# Side-chain replacements in a minibinder against a folate-pathway pyrophosphokinase

An arginine on a target helix, engaged by both helices of the binder, marked one end of the site examined on 2-amino-4-hydroxy-6-hydroxymethyldihydropteridine pyrophosphokinase from Pseudomonadota. The binder was a 69-residue minibinder. All structures and effects on binding came from computational modelling of the interface, and none was measured in the laboratory.

Target sequence: MDVVGVLESVPFPVSAFVGLGANLGDPVCAVRHAVAELARIAVTRVERVSSLYRTTPVDAAGPDFINAVAEVRTALPALDLLAALHEIEHRSHRVRTYRNAPRTLDLDLLLYADTALALPGLVVPHPRMWERAFVLIPLAEIAPEKVSNSLMEAVASQAVCRVGSAESVSTPEAG

Starting binder sequence: SEREELEEIMQILLEELRKLRKEAREVDEEIEAIGEGAEELERRYEELEQQAGNVIEAMNATWEKIEAL

Here is the predicted structure of the unmutated complex.
Amino acid sequence: MDVVGVLESVPFPVSAFVGLGANLGDPVCAVRHAVAELARIAVTRVERVSSLYRTTPVDAAGPDFINAVAEVRTALPALDLLAALHEIEHRSHRVRTYRNAPRTLDLDLLLYADTALALPGLVVPHPRMWERAFVLIPLAEIAPEKVSNSLMEAVASQAVCRVGSAESVSTPEAG
Amino acid sequence: SEREELEEIMQILLEELRKLRKEAREVDEEIEAIGEGAEELERRYEELEQQAGNVIEAMNATWEKIEAL
């Protein structure tokens, strides 16, 4: 039996960066919960998490967004990591009262190792991350080497402010 | 070798996890479509989620063994 599959095709574990965003219901709670859920992804651990940031929507019609960026180390292939992120989004929206609550949590795979992937359903680096202050500012907080000064200057006019910690206080093992 | 055996186990577990997640999603979508009266489908959804959790635990344990080699 040739077992060259998962582990030989990608040099594991790899670093990956995940964008987190929510704007409806209790978006601070949604983002904090999502960070805790990242630590439960199979063969994955959370390395660093940015602060929470607030962003005013461009069209001004919707509520402010709460955003963060997290770095994970993972032994999952990129598509399986993406599927795990989609599972977290799905569980976040699954409840009987869900039909009356709009979807609120978005998780994006921003970077996966130092690779460029263009697969059905997955493009990394995420194609719009480099123009978005709500990605670049939190990313620069935890991985400044990923964001040049010129990139930060290019998004400086976008209103983004730090509002708190992305991690739950006092109960890190609530599981 | 031991490494090769552990890598084969990881592949099997990952394939099992993919199948459980796909099936659970399909069941949950049927629950949403039905609305009320989906008690048996709710139970099946929870069973699949439990099984996926067990696979994740096995993947984590297997990965720890690989890292220790």

That arginine, target R94, formed salt bridges with binder D28 and E42 and packed against binder Y45. The binder's first helix ran past target P77, D80, E87 and H90, while its second covered a largely nonpolar patch that included target F12, A42, V43 and A75. Each mutant was built on the best design so far and compared with it.

## E47S

Binder E47, in the second helix, had no steady contact with the target. Replacing it with serine was predicted to impair binding. The mutant gave no reliable bound model, which no lost contact could explain. Serine favors helices less than glutamate does, so the binder's own fold may have suffered. The starting design was kept.

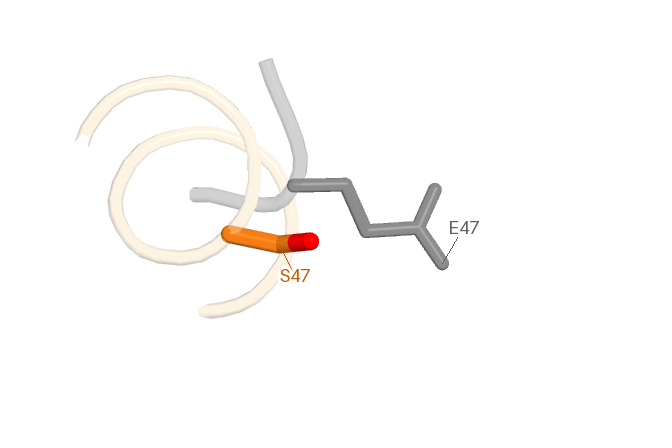
E47S, with no target residue near enough to draw; in the close-ups, old side chains are gray, new ones orange and target residues blue. In every panel, a dashed line is a polar contact in that particular model; only those that persist from model to model count as bonds in the text.

## R25K/N60E

Binder R25, in the first helix, formed a salt bridge with target E87 and both hydrogen-bonded to and packed against H90. Binder N60, in the second, hydrogen-bonded to the backbone of target V43. The pair was predicted to impair binding and was dropped.

The binder could not be placed with confidence. Lysine lacks the flat group that arginine can lay against a histidine ring, and glutamate cannot donate a hydrogen bond as asparagine can. Either difference could have mattered.

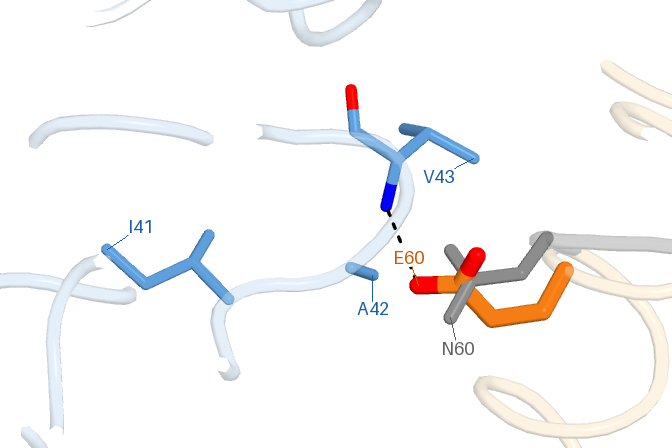
N60E beside target I41, A42 and V43.

## E32M

Binder E32, in the first helix, made no persistent target contact. With methionine there, binding was predicted to improve, and this mutant became the best design so far.

M32 made no persistent contact either, but elsewhere binder M10 now packed against target V43, and binder W63 against target P13. The benefit therefore appeared indirect, perhaps a small change in how the helices were seated.

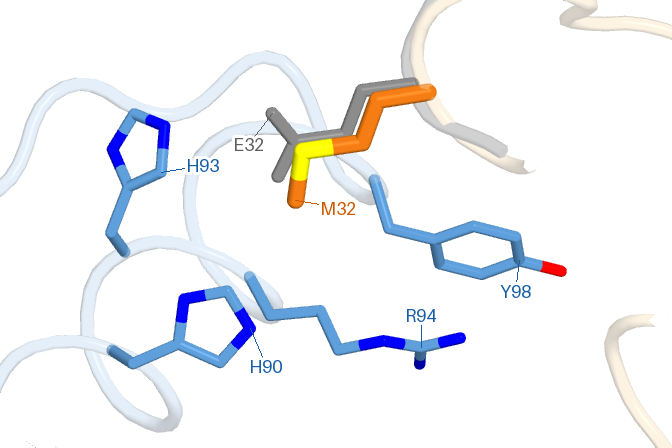
E32M with target H90, H93, R94 and Y98.

## W63I

Binder W63, in the second helix, lay against target F12, P13, V43 and A75. Isoleucine in its place was predicted to impair binding severely and was not retained.

No dependable complex was obtained. Isoleucine is hydrophobic but much smaller than tryptophan, and it probably could not span the patch covered by the broad indole ring. Because this replacement was made alone, the loss could be assigned to position 63.

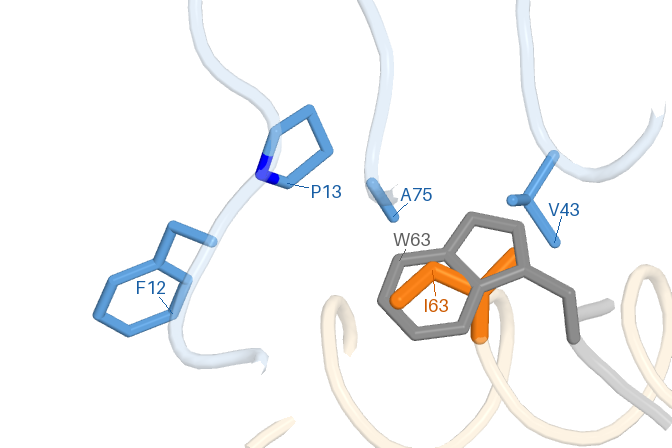
W63I with target F12, P13, V43 and A75.

## M10L/I56K

Binder M10, in the first helix, packed against target V43, and binder I56, in the second, against the adjacent A42. The prediction was a large impairment of binding, so neither replacement was kept.

The bound position became uncertain. Leucine preserved nonpolar character, whereas lysine brought a charge to a nonpolar contact near target R40. That made I56K the likelier cause, although this mutant could not separate the two.

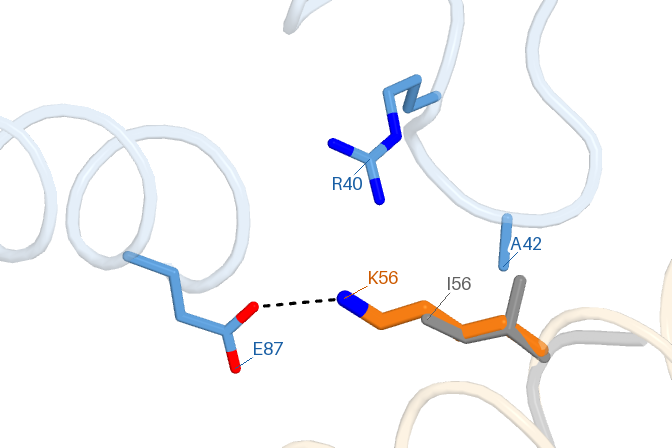
I56K with target R40, A42 and E87.

## I31V/I56K

Binder I31, in the first helix, only grazed target R94. It was shortened to valine while I56, the partner of target A42, again became lysine. Predicted binding was greatly impaired, and the pair was discarded.

Once more there was no trustworthy bound model. Since I31 contributed little direct contact, suspicion fell mainly on the lysine, although valine might also have loosened the binder's internal packing.

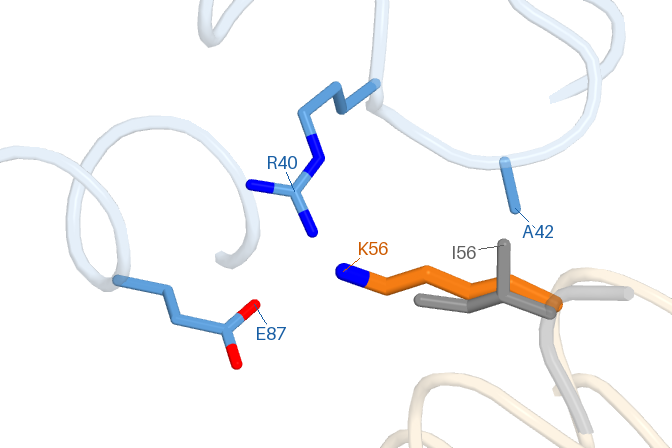
I56K, from the I31V/I56K mutant, near target R40, A42 and E87.

## E30M/I56K

Binder E30, in the first helix, had no lasting target contact, while I56 rested on target A42. This combination was predicted to impair binding sharply and was set aside.

The binder again lacked a well-defined placement. Three different partner replacements had now given the same result with I56K. The simplest inference was that a lysine was poorly accommodated against A42, where it would be costly to bury and might be repelled by target R40.

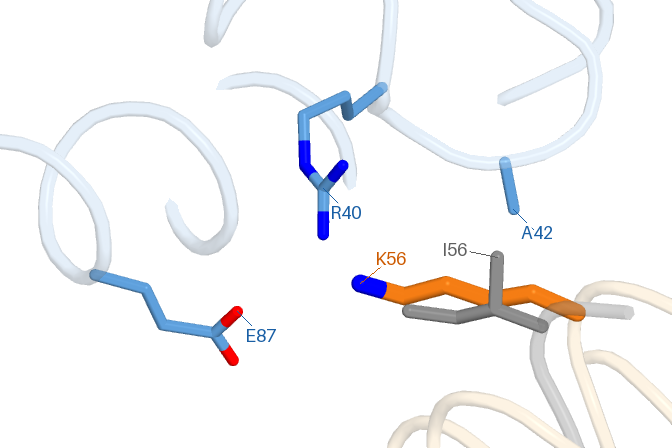
I56K, from the E30M/I56K mutant, alongside target R40, A42 and E87.

## W63I/K65A

The replacement of binder W63, which covered target F12, P13, V43 and A75, was combined with one at K65, a second-helix residue without steady target contacts. A severe impairment of binding was predicted, leaving the E32M design in place.

The complex could not be modelled reliably. W63I alone had behaved the same way, so it was sufficient to explain the result, and alanine at position 65 offered no evident rescue.

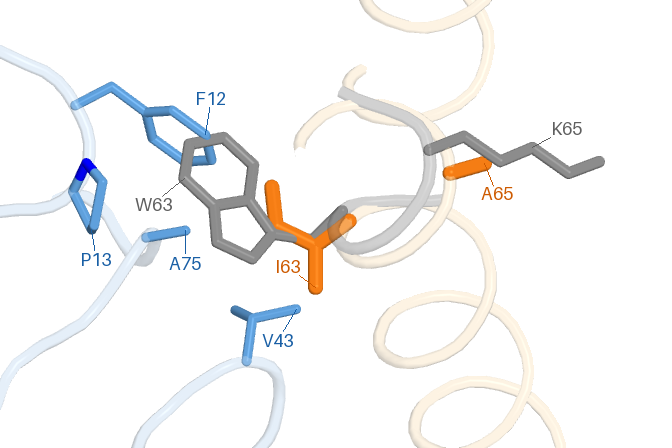
W63I/K65A with target F12, P13, V43 and A75.

## L14E/E42Y

Binder L14, in the first helix, packed against target P77 and D80, and binder E42, in the second, formed a salt bridge with R94. Together the replacements were predicted to impair binding, and they were not carried forward.

E14 still touched P77 but placed its negative charge close to that of D80. Y42 made only marginal contact with R94. The mutant had thus gained a likely repulsion and lost a salt bridge, and either could have contributed.

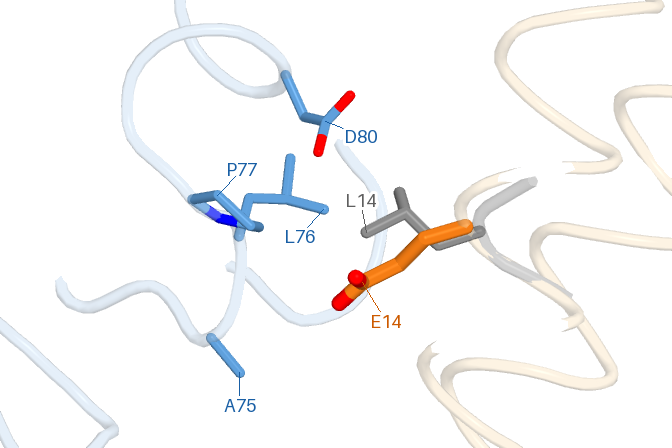
L14E with target A75, L76, P77 and D80.

## E42R/E49A

Both positions lay in the binder's second helix, where E42 paired with target R94 and E49 sat near the like-charged target E87. Predicted binding was essentially unchanged, so the best design so far was retained.

Neither R42 nor A49 held a steady target contact. Packing was also lost between binder D28 and target H90, and between binder Y45 and target R94. Relief of the repulsion at position 49 may have offset these losses, or the E42 salt bridge may simply have contributed little.

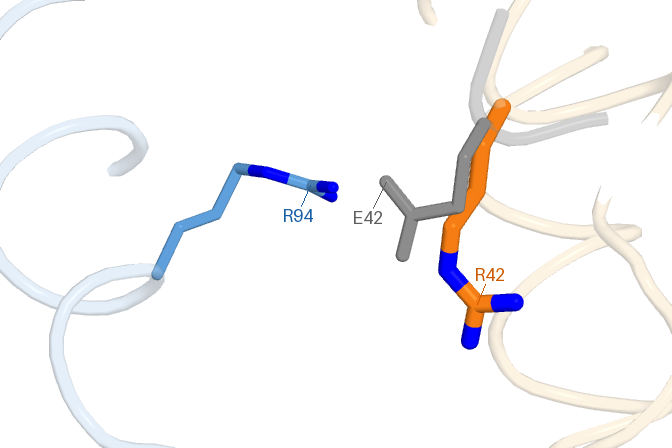
E42R next to target R94.

## L14F/E42Y

Binder L14, which lay against target P77 and D80, became phenylalanine, and E42, the salt-bridge partner of target R94, became tyrosine. The two aromatic residues were predicted to impair binding and were not adopted.

F14 packed against target L76 and P77 but not D80, and Y42 packed against R94. Binder M10 lost its contact with target V43, suggesting that the bulkier ring at position 14 had shifted the first helix. Both position-14 mutants carried E42Y, however, so the tyrosine could equally have caused both impairments.

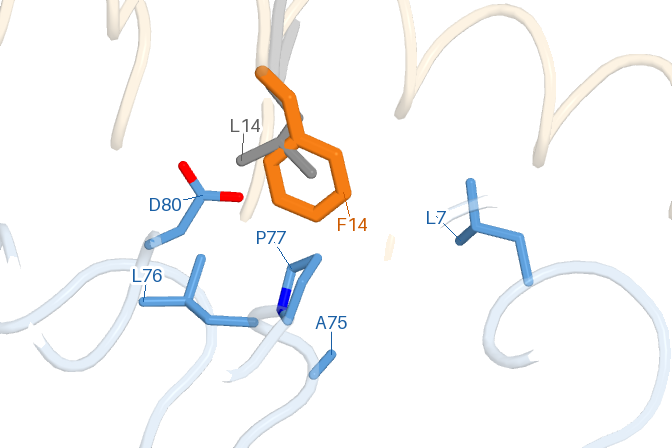
L14F with target L7, A75, L76, P77 and D80.

## M32T/E46Q

Neither binder M32, in the first helix, nor E46, in the second, touched the target consistently. The mutant was predicted to impair binding greatly, and both residues were left as they had been.

No confident arrangement of the complex emerged, and the contacts did not explain why. Threonine is branched at its beta carbon and suits helices less well than methionine, so a structural effect was plausible, but E46Q could not be excluded.

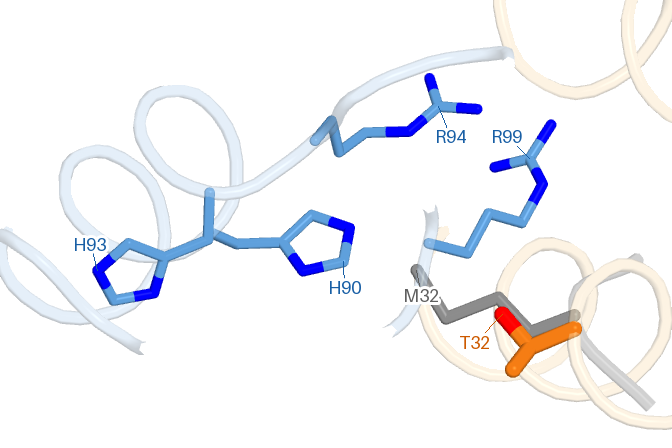
M32T with target H90, H93, R94 and R99.

## E7V/R21H

In the best design so far, binder E7 had no steady target contact, and R21, further along the first helix, packed against target A84 and E87. The pair was predicted to improve binding and was carried forward with E32M.

V7 lightly touched target L7, and H21 packed against E87. Valine removed an acid that had been near target E8 in the starting model, and histidine may have fitted the target helix more compactly than arginine. Neither could be credited separately.

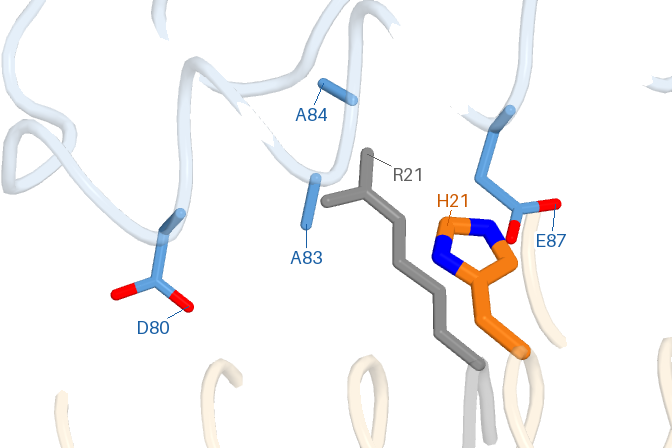
R21H with target D80, A83, A84 and E87.

## M10L/R25Y

Binder M10 packed against target V43, while R25 formed a salt bridge with target E87 and met H90 through both a hydrogen bond and packing. A large improvement in binding was predicted, making this mutant the best design so far.

L10 only brushed V43, and Y25 packed against H90 without the arginine's polar interactions. A rigid aromatic ring may have suited the histidine better than a flexible, charged chain, though the two replacements were not separated. Leucine's presence here also supported I56K as the cause of the earlier M10L/I56K result.

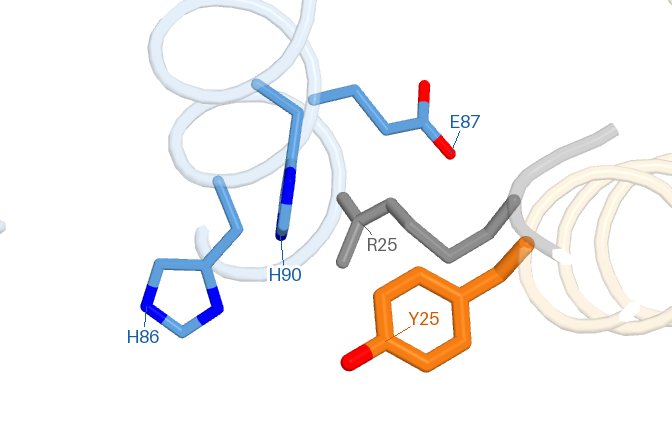
R25Y with target H86, E87 and H90.

## H21R/W63I

Binder H21, which packed against target E87, was returned to arginine, and W63, which lay on target F12, P13, V43 and A75, became isoleucine. These replacements were predicted to impair binding severely and were not kept.

The model no longer settled on a reliable complex. Arginine had been compatible with a bound model before, whereas W63I never had, so the missing tryptophan was the probable cause. The gains made elsewhere had apparently not made it dispensable.

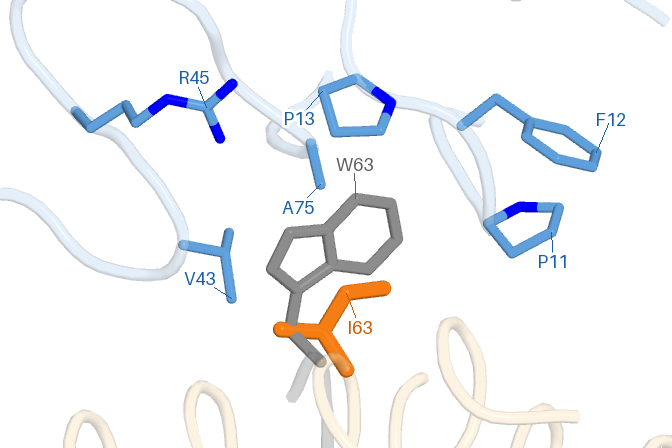
W63I with target P11, F12, P13, V43, R45 and A75.

## The resulting design

The best design overall was E7V/M10L/R21H/R25Y/E32M. It was predicted to bind far better than the starting design, and its interface was modelled with confidence.

Final binder sequence: SEREELVEILQILLEELRKLHKEAYEVDEEIMAIGEGAEELERRYEELEQQAGNVIEAMNATWEKIEAL

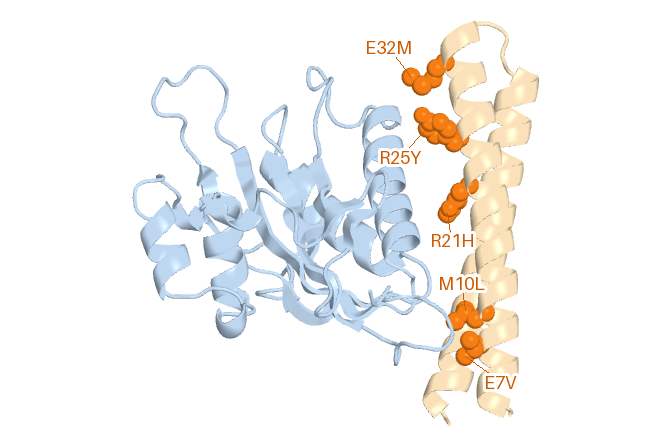
The final complex, with the target in pale blue, the binder in pale orange and side chains that differ from the start as orange spheres.

## What the predictions favored

On the nonpolar patch, the predictions favored a large aromatic residue, binder W63, across target F12, P13, V43 and A75, with hydrophobic I56 and M59 against target A42. Beside them, binder N60 hydrogen-bonded to the backbone of target V43, and binder E67 paired with target R45.

Along the first helix, the favored design placed L14 against target P77 and D80, positively charged R18 opposite D80, and the rings of H21 and Y25 against target E87 and H90, respectively. Target R94 was held by acidic D28 and E42 and aromatic Y45. Several of these residues were never varied, and most others changed only in pairs.

The clearest things to avoid were shrinking binder W63 to isoleucine and putting lysine at position 56. Less certainly, the predictions disfavored glutamate or phenylalanine at 14, tyrosine at 42, and weak helix formers such as serine at 47 or threonine at 32, even where the original residue had no steady contact with the target.